# Fitting a minibinder to an Lrp/AsnC family regulator

An exposed β-strand edge offers backbone hydrogen bonds, but water satisfies those too, so a binder must also suit the side chains around it. On this target, an Lrp/AsnC family transcriptional regulator, the strand lies beside a helix, and greasy and charged groups sit close together. The problem is to cover the first kind without stranding the second.

Target sequence: MARSRKKKQTNPTSNGNGMSHDFHPDETDQAILQYLQHNGRMTNAELASRVGLSPPSTLERVRKLEDRGIIRGYVALLDPVSVNRGTVVLVSLTLREHGHQPLEAVKEALNSLDEVLSVWHTAGDDDFVAKIAVPDLAAYEQFVSRRLSAIPHISRIRSTIVLSTCKDSTELTLDGPSD

Starting binder: SPLATIIVPKPENALGVVRVLTKYRVPVVTIDKDLDTGIVTIVVEVLKDERRRRLSEREVAEVLAQ

In silico complex, binder last:
Amino acid sequence: MARSRKKKQTNPTSNGNGMSHDFHPDETDQAILQYLQHNGRMTNAELASRVGLSPPSTLERVRKLEDRGIIRGYVALLDPVSVNRGTVVLVSLTLREHGHQPLEAVKEALNSLDEVLSVWHTAGDDDFVAKIAVPDLAAYEQFVSRRLSAIPHISRIRSTIVLSTCKDSTELTLDGPSD
Amino acid sequence: SPLATIIVPKPENALGVVRVLTKYRVPVVTIDKDLDTGIVTIVVEVLKDERRRRLSEREVAEVLAQ
């Protein structure tokens, strides 16, 4: 990824106005997205070679995709076991009370917890589902008893221990150009 | 796999139970905490008979009774 003046704060330029829905990625933009989804460290020169453009033209397209928020950012993906976060747990939460304030209070509390990797507000019997990574099951129990149980409005916490992660992809399938 | 259910009536005892289960390599499947009653329910895998490396339901009960 080129590092020219791109700022981390440029996520997502969509906050400017409703103009983002007028942008239609063409075949070249789709190829750029596909290559970068697979290898975010691909150099601009290599990317340009693969999509058949000059490096300056390729960089301009990449910057546009970033400015419009189609590319949200670039991150390293870590092996959880190697960084002592190998115990993964899926947690279902049930609230005692519903309504705007209880839901927002729980969302905010969950979002503040570093051990929580994902939070979904779900339909059905559970109100929230979260994905949590911790060093081991004892650390998980301490996290639940000290942090999750302290969140107001929660009546039930059901934890399912993940035995193994069979697939964990970040790549999205891209539709063709809509022109 | 056969499952056994462990009821932990006092939530403060759940950590100790988890530590014992880990020490004896008893796989934990679910942990269900009811915050209104304080009761914790832990589901574990057990051996139906005693010919394998994992603990039977009876052996799990004996370990937890310590």
């Amino acid at each position: 990824m080129a590092r020219s003046r791109k700022k981390k704060q440029t996520n997502p330029t969509s906050n400017g106005n409703g103009m983002s829905h007028d942008f239609h990625p063409d075949e070249t933009d789709q190829a750029i997205l596909q290559y970068l989804q697979h290898n975010g460290r691909m150099t601009n020169a290599e990317l340009a070679s693969r999509v058949g453009l000059s490096p300056p033209s390729t960089l301009e397209r990449v910057r546009k995709l970033e400015d419009r928020g189609i590319i949200r950012g670039y991150v390293a993906l870590l092996d959880p076991v190697s960084v002592n976060r190998g115990t993964v747990v899926l947690v279902s939460l049930t609230l005692r009370e519903h309504g705007h304030q209880p839901l927002e209070a729980v969302k905010e509390a969950l979002n503040s917890l570093d051990e929580v990797l994902s939070v979904w507000h779900t339909a059905g019997d559970d109100d929230f589902v979260a994905k949590i990574a911790v060093p081991d099951l004892a650390a998980y129990e301490q996290f639940v008893s000290r942090r999750l149980s302290a969140i107001p409005h929660i009546s039930r916490i059901r934890s399912t221990i993940v035995l193994s992660t069979c697939k964990d992809s970040t790549e999205l399938t891209l539709d063709g150009p809509s022109d | 796999s056969p499952l056994a259910t462990i009821i932990v009536p006092k939530p403060e005892n759940a950590l100790g139970v988890v530590r014992v289960l880990t020490k004896y390599r008893v796989p934990v499947v679910t942990i269900d905490k009811d915050l209104d009653t304080g009761i914790v329910t832990i589901v574990v895998e057990v051996l139906k008979d005693e010919r394998r490396r994992r603990l039977s339901e009876r052996e799990v009960a004996e370990v937890l009774a310590q």

Every structure and effect on binding described here is computed, not measured. Each mutant is built on the current lead, initially the starting binder, and compared with it. Target residues are labelled as such; all others belong to the binder.

## 1. Leu15Met/Asp36Trp

This pair is expected to hurt badly. In the lead, Leu15 on the first helix rests against target Ala138, Glu141 and Gln142, while loop residue Asp36 forms a salt bridge with target Arg96. Tryptophan cannot replace that charge, but the mutant has no reliable placement, and neither swap can be blamed alone.

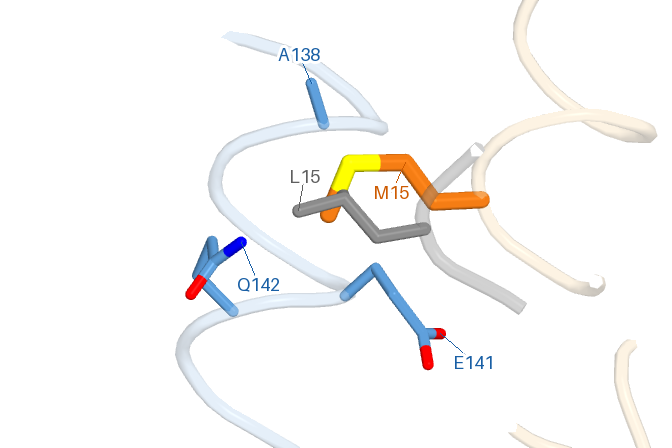
Leu15Met beside target Ala138, Glu141 and Gln142, with the old side chain gray, the new one orange and target residues blue. Here and below, any dashes link polar atoms that lie close in one sampled model; some don't hold up in repeat predictions, and the text doesn't count them.

## 2. Arg19Glu/Val28Ile/Asp34His

Little change is expected, and the lead stays. Loop residue 28 keeps target Leu137 but loses target Ile161, while His34 on the binding strand gains contact with target Arg156. Helix position 19 remains peripheral despite its reversed charge. The gain and loss may cancel.

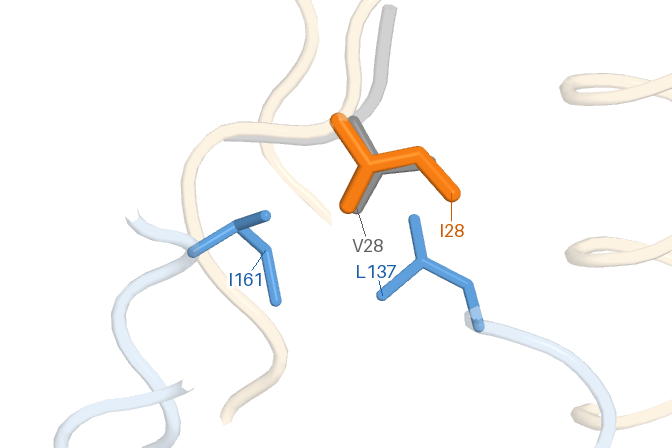
Val28Ile with target Leu137 and Ile161.

## 3. Ile31Val/Leu35Lys

These swaps are expected to hurt severely. The backbone of Ile31 pairs with target Ser159, and loop residue Leu35 nestles among target Ser149, Ile154, Ser155 and Ile157. Burying lysine's charge there could be costly, although no dependable complex emerges to show it.

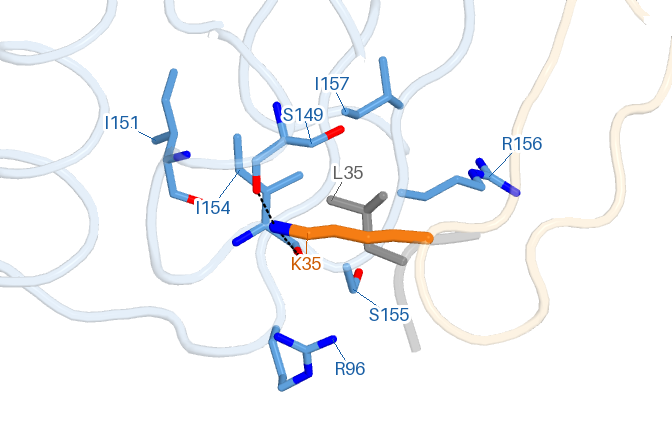
Leu35Lys amid target Ser149, Ile154, Ser155 and Ile157.

## 4. Ala14Tyr/Asp36Thr

The mutant is expected to hurt greatly and cannot be placed with confidence. Helix residue Ala14 originally grazes target Glu141, where tyrosine may be too bulky. Threonine also removes the charge that pairs with target Arg96. Either could be responsible.

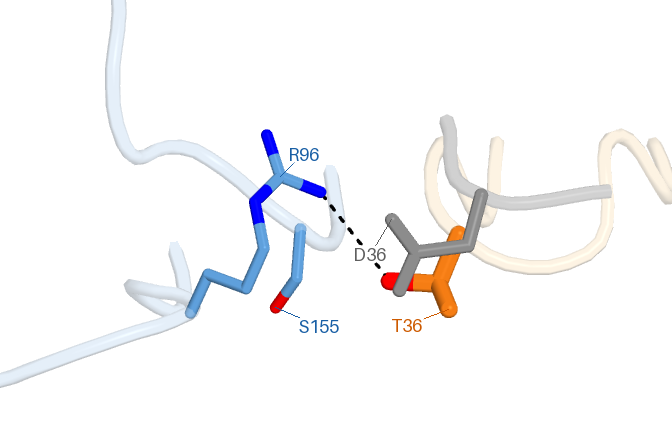
Asp36Thr near target Arg96 and Ser155.

## 5. Ala14Gly

This single swap is expected to hurt badly, leaving the binding arrangement uncertain. Alanine's faint contact with target Glu141 hardly explains so much. A plausible cause is that flexible glycine destabilizes the binder's helix.

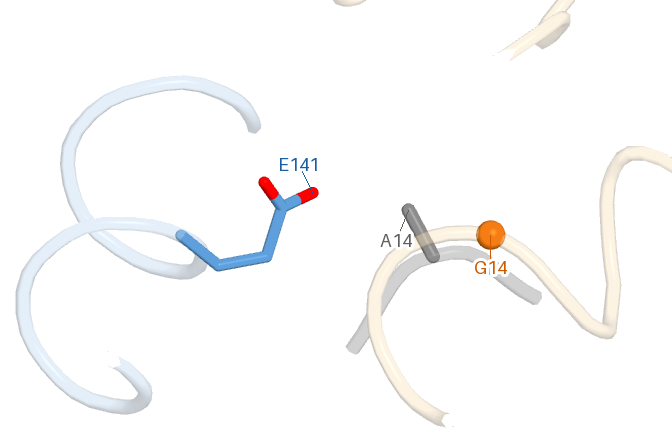
Ala14Gly overlaid on the earlier design's pose, beside target Glu141.

## 6. Lys33Trp/Leu35Trp

The expected effect is neutral, so neither swap is kept. On the strand, Trp33 trades lysine's salt bridge to target Glu141 for packing against target Tyr140, Glu141 and Ile157, retaining target Val144. Trp35 gains target Val144 but no longer packs against target Ile154 and Ser155. Both backbone hydrogen bonds survive, and the added surface may offset the losses.

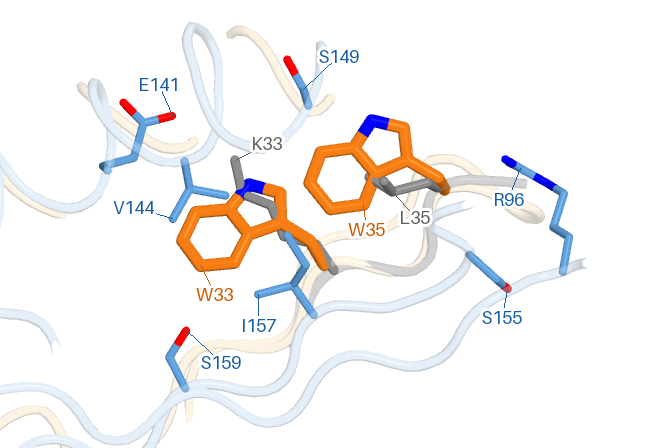
Lys33Trp/Leu35Trp with target Glu141, Val144, Ser149 and Ile157.

## 7. Lys33His

Histidine is expected to help, and this mutant becomes the current lead. A hydrogen bond and packing replace the salt bridge to target Glu141, while contact with target Val144 and the backbone bond to target Ile157 persist. Val18 also reaches target Glu141. A compact polar ring seems to suit this partly charged, partly greasy spot.

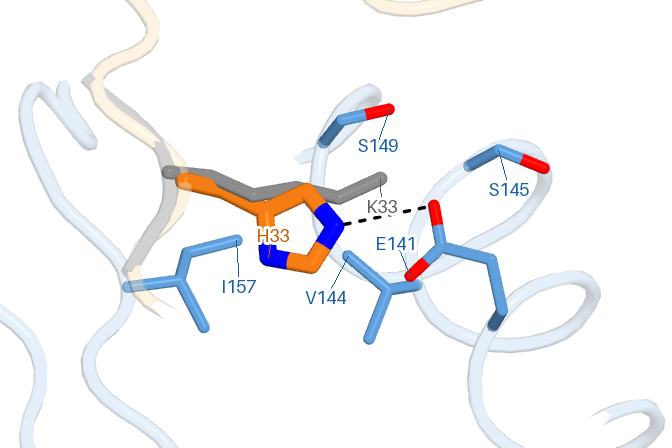
Lys33His facing target Glu141, Val144 and Ile157.

## 8. Val18Ile/His33Lys

Together these are expected to hurt. Helix residue 18 touches target Leu137 and Glu141 either way. The restored Lys33 keeps only its backbone bond to target Ile157, without recovering its salt bridge, so losing histidine is the likelier cause.

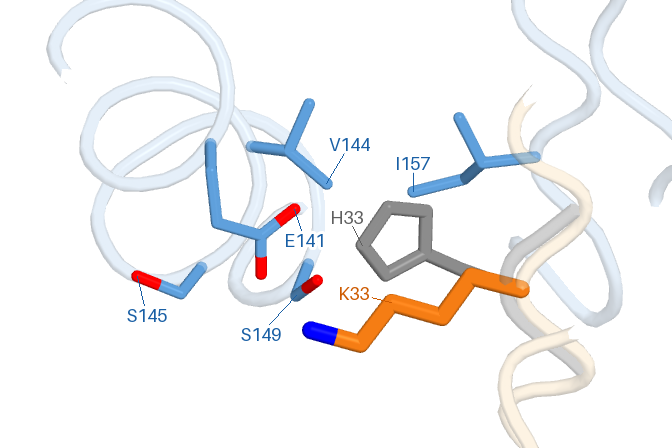
His33Lys with target Glu141, Val144 and Ile157.

## 9. Ala14Val/Glu59Ala

This combination is expected to help, and both swaps join the lead. Val14 lies against target Glu141, as Ala14 does in the preceding lead. Position 59, on the second helix, makes no lasting target contact in either form. The contacts do not explain the gain, particularly as Val18 loses target Glu141.

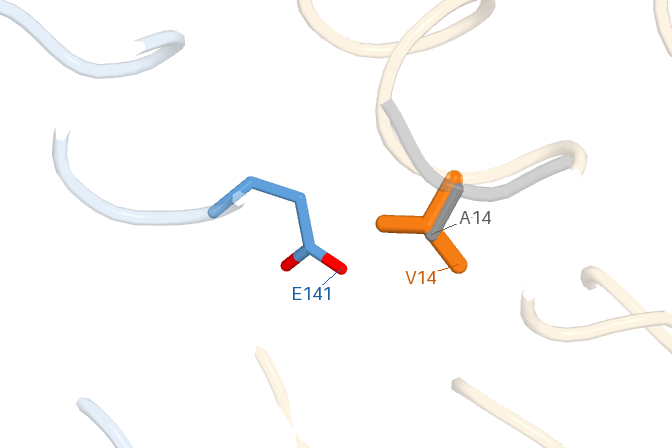
Ala14Val beside target Glu141.

## 10. Val18Ile/Arg25Gly/Val29Leu

The trio is expected to help and is carried forward. Strand residue 29 keeps its backbone bond to target Ile161 and, as leucine, reaches target Leu163. Ile18 holds target Leu137 but loses target Ala138, Val28 loses target Ile161, and loop position 25 stays out of steady contact. The new leucine pairing is an attractive explanation, though no mutant isolates it.

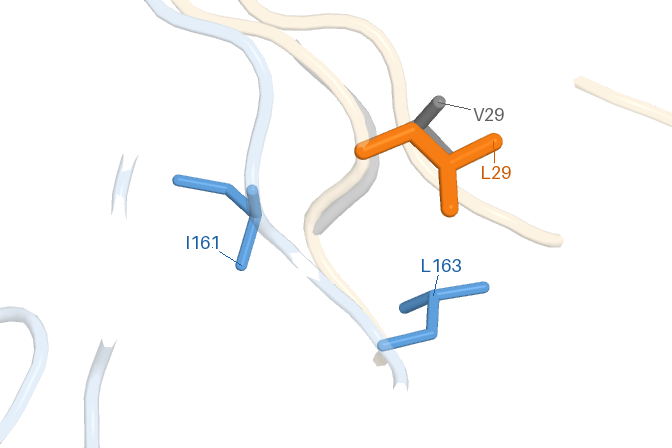
Val29Leu with target Ile161 and Leu163.

## 11. Ile18Leu/Asp32Ala

These changes are expected to hurt. Residue 18 shifts from target Leu137 to target Glu141, a less natural partner for a hydrocarbon. On the strand, Ala32 gives up the salt bridge to target Arg156 and most contact with target Arg158. Both losses could matter.

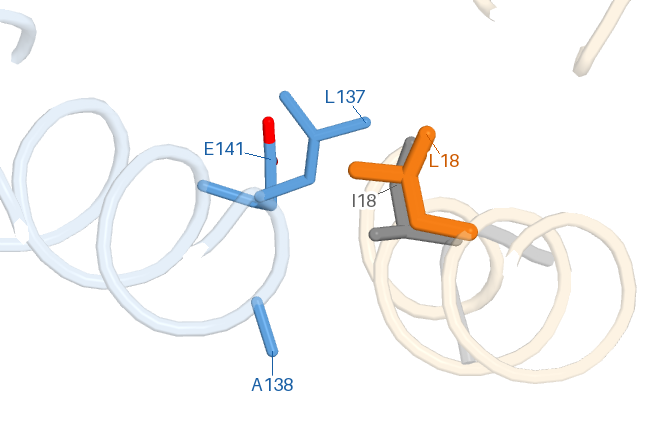
Ile18Leu near target Leu137, Ala138 and Glu141.

## 12. Val14Arg/Thr30His/His33Glu

This mutant is expected to hurt considerably. Arg14 gains a salt bridge to target Glu141, and strand residue His30 a hydrogen bond to target Thr160. Glu33, however, loses histidine's contacts with target Glu141 and Val144. Repulsion between neighboring carboxylates may outweigh the new bonds.

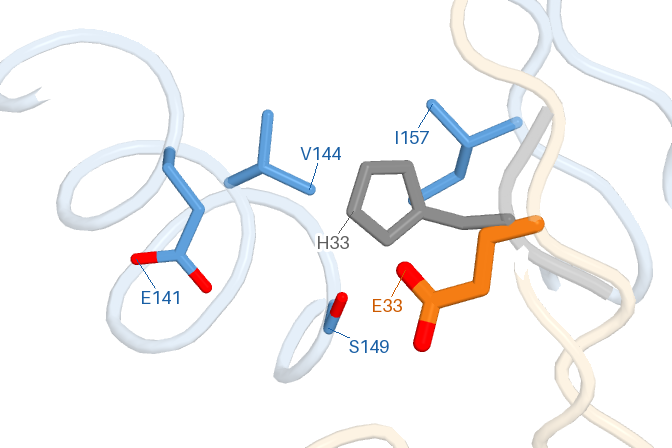
His33Glu with target Glu141, Val144 and Ile157.

## 13. Leu35Val

Shortening this side chain is expected to hurt. Valine keeps the backbone bond to target Ser155 and most of leucine's neighbors, but falls short of target Ser149. With only one swap involved, reach is a reasonable explanation.

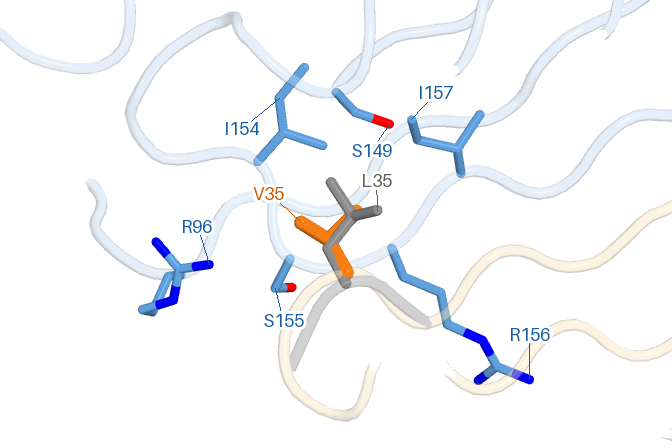
Leu35Val among target Ser149, Ile154, Ser155 and Ile157.

## 14. Arg19Phe/Ile31Leu

The pair is expected neither to help nor to hurt, and the lead stands. Phe19 settles against target Ala138, while Leu31 keeps its backbone bond and adds packing with target Tyr140, Ser159 and Ile161. More contact does not automatically improve predicted binding.

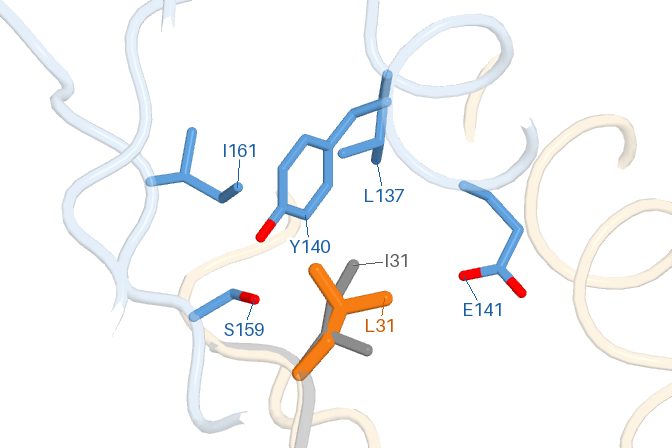
Ile31Leu with target Tyr140, Ser159 and Ile161.

## 15. Ile18Trp/His33Leu/Asp34Ser

These swaps are expected to hurt badly. Trp18 adds target Tyr140 and Ile161, but Val14, Leu15 and Val28 each lose a contact, suggesting that its bulk displaces them. Leu33 loses the hydrogen bond to target Glu141 and the packing with target Val144. Position 34 stays marginal.

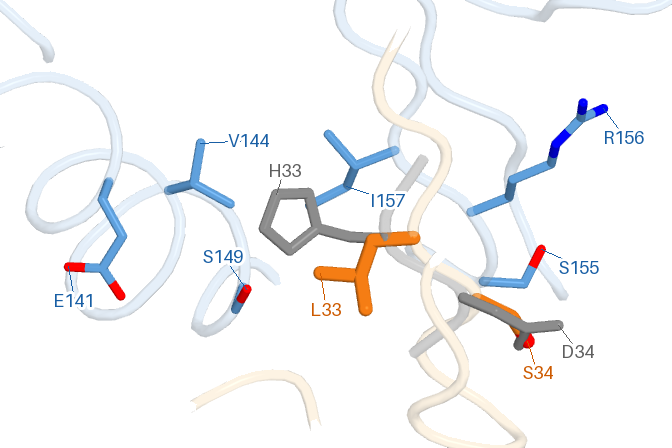
His33Leu/Asp34Ser near target Glu141, Val144, Ser155 and Ile157.

## What this target wants

The best design is mutant 10, carrying Ala14Val/Val18Ile/Arg25Gly/Val29Leu/Lys33His/Glu59Ala. It is predicted to be far better than the start, with a confidently modelled interface.

Final binder: SPLATIIVPKPENVLGVIRVLTKYGVPVLTIDHDLDTGIVTIVVEVLKDERRRRLSERAVAEVLAQ

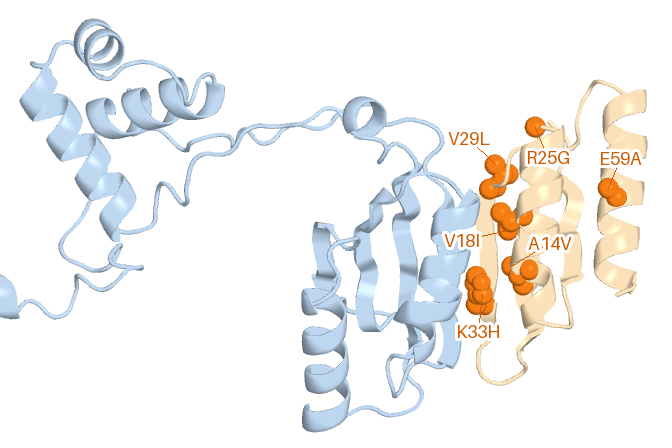
The final complex, with the target pale blue, the binder pale orange and side chains that differ from the start as orange spheres.

The predictions favor a binder whose backbone at positions 29, 31, 33 and 35 pairs with target Ile161, Ser159, Ile157 and Ser155. Leucines flank this stretch, with Leu29 reaching target Leu163 and Leu35 reaching target Ser149. Between them, histidine is the best-supported choice at 33, bonding to target Glu141 while covering target Val144.

Asp32 and Asp36 complement target Arg96 and Arg156, the former arginine pairing with Asp36, although these acids are only ever replaced alongside other swaps. Medium-sized hydrophobic residues at 14, 15, 18 and 28 cover the target helix around its Leu137 and Glu141.

Single swaps argue against glycine at 14 and valine at 35. Combined swaps warn, less directly, against removing either aspartate, or placing lysine at 35, glutamate or leucine at 33, or large aromatics at 14 and 18.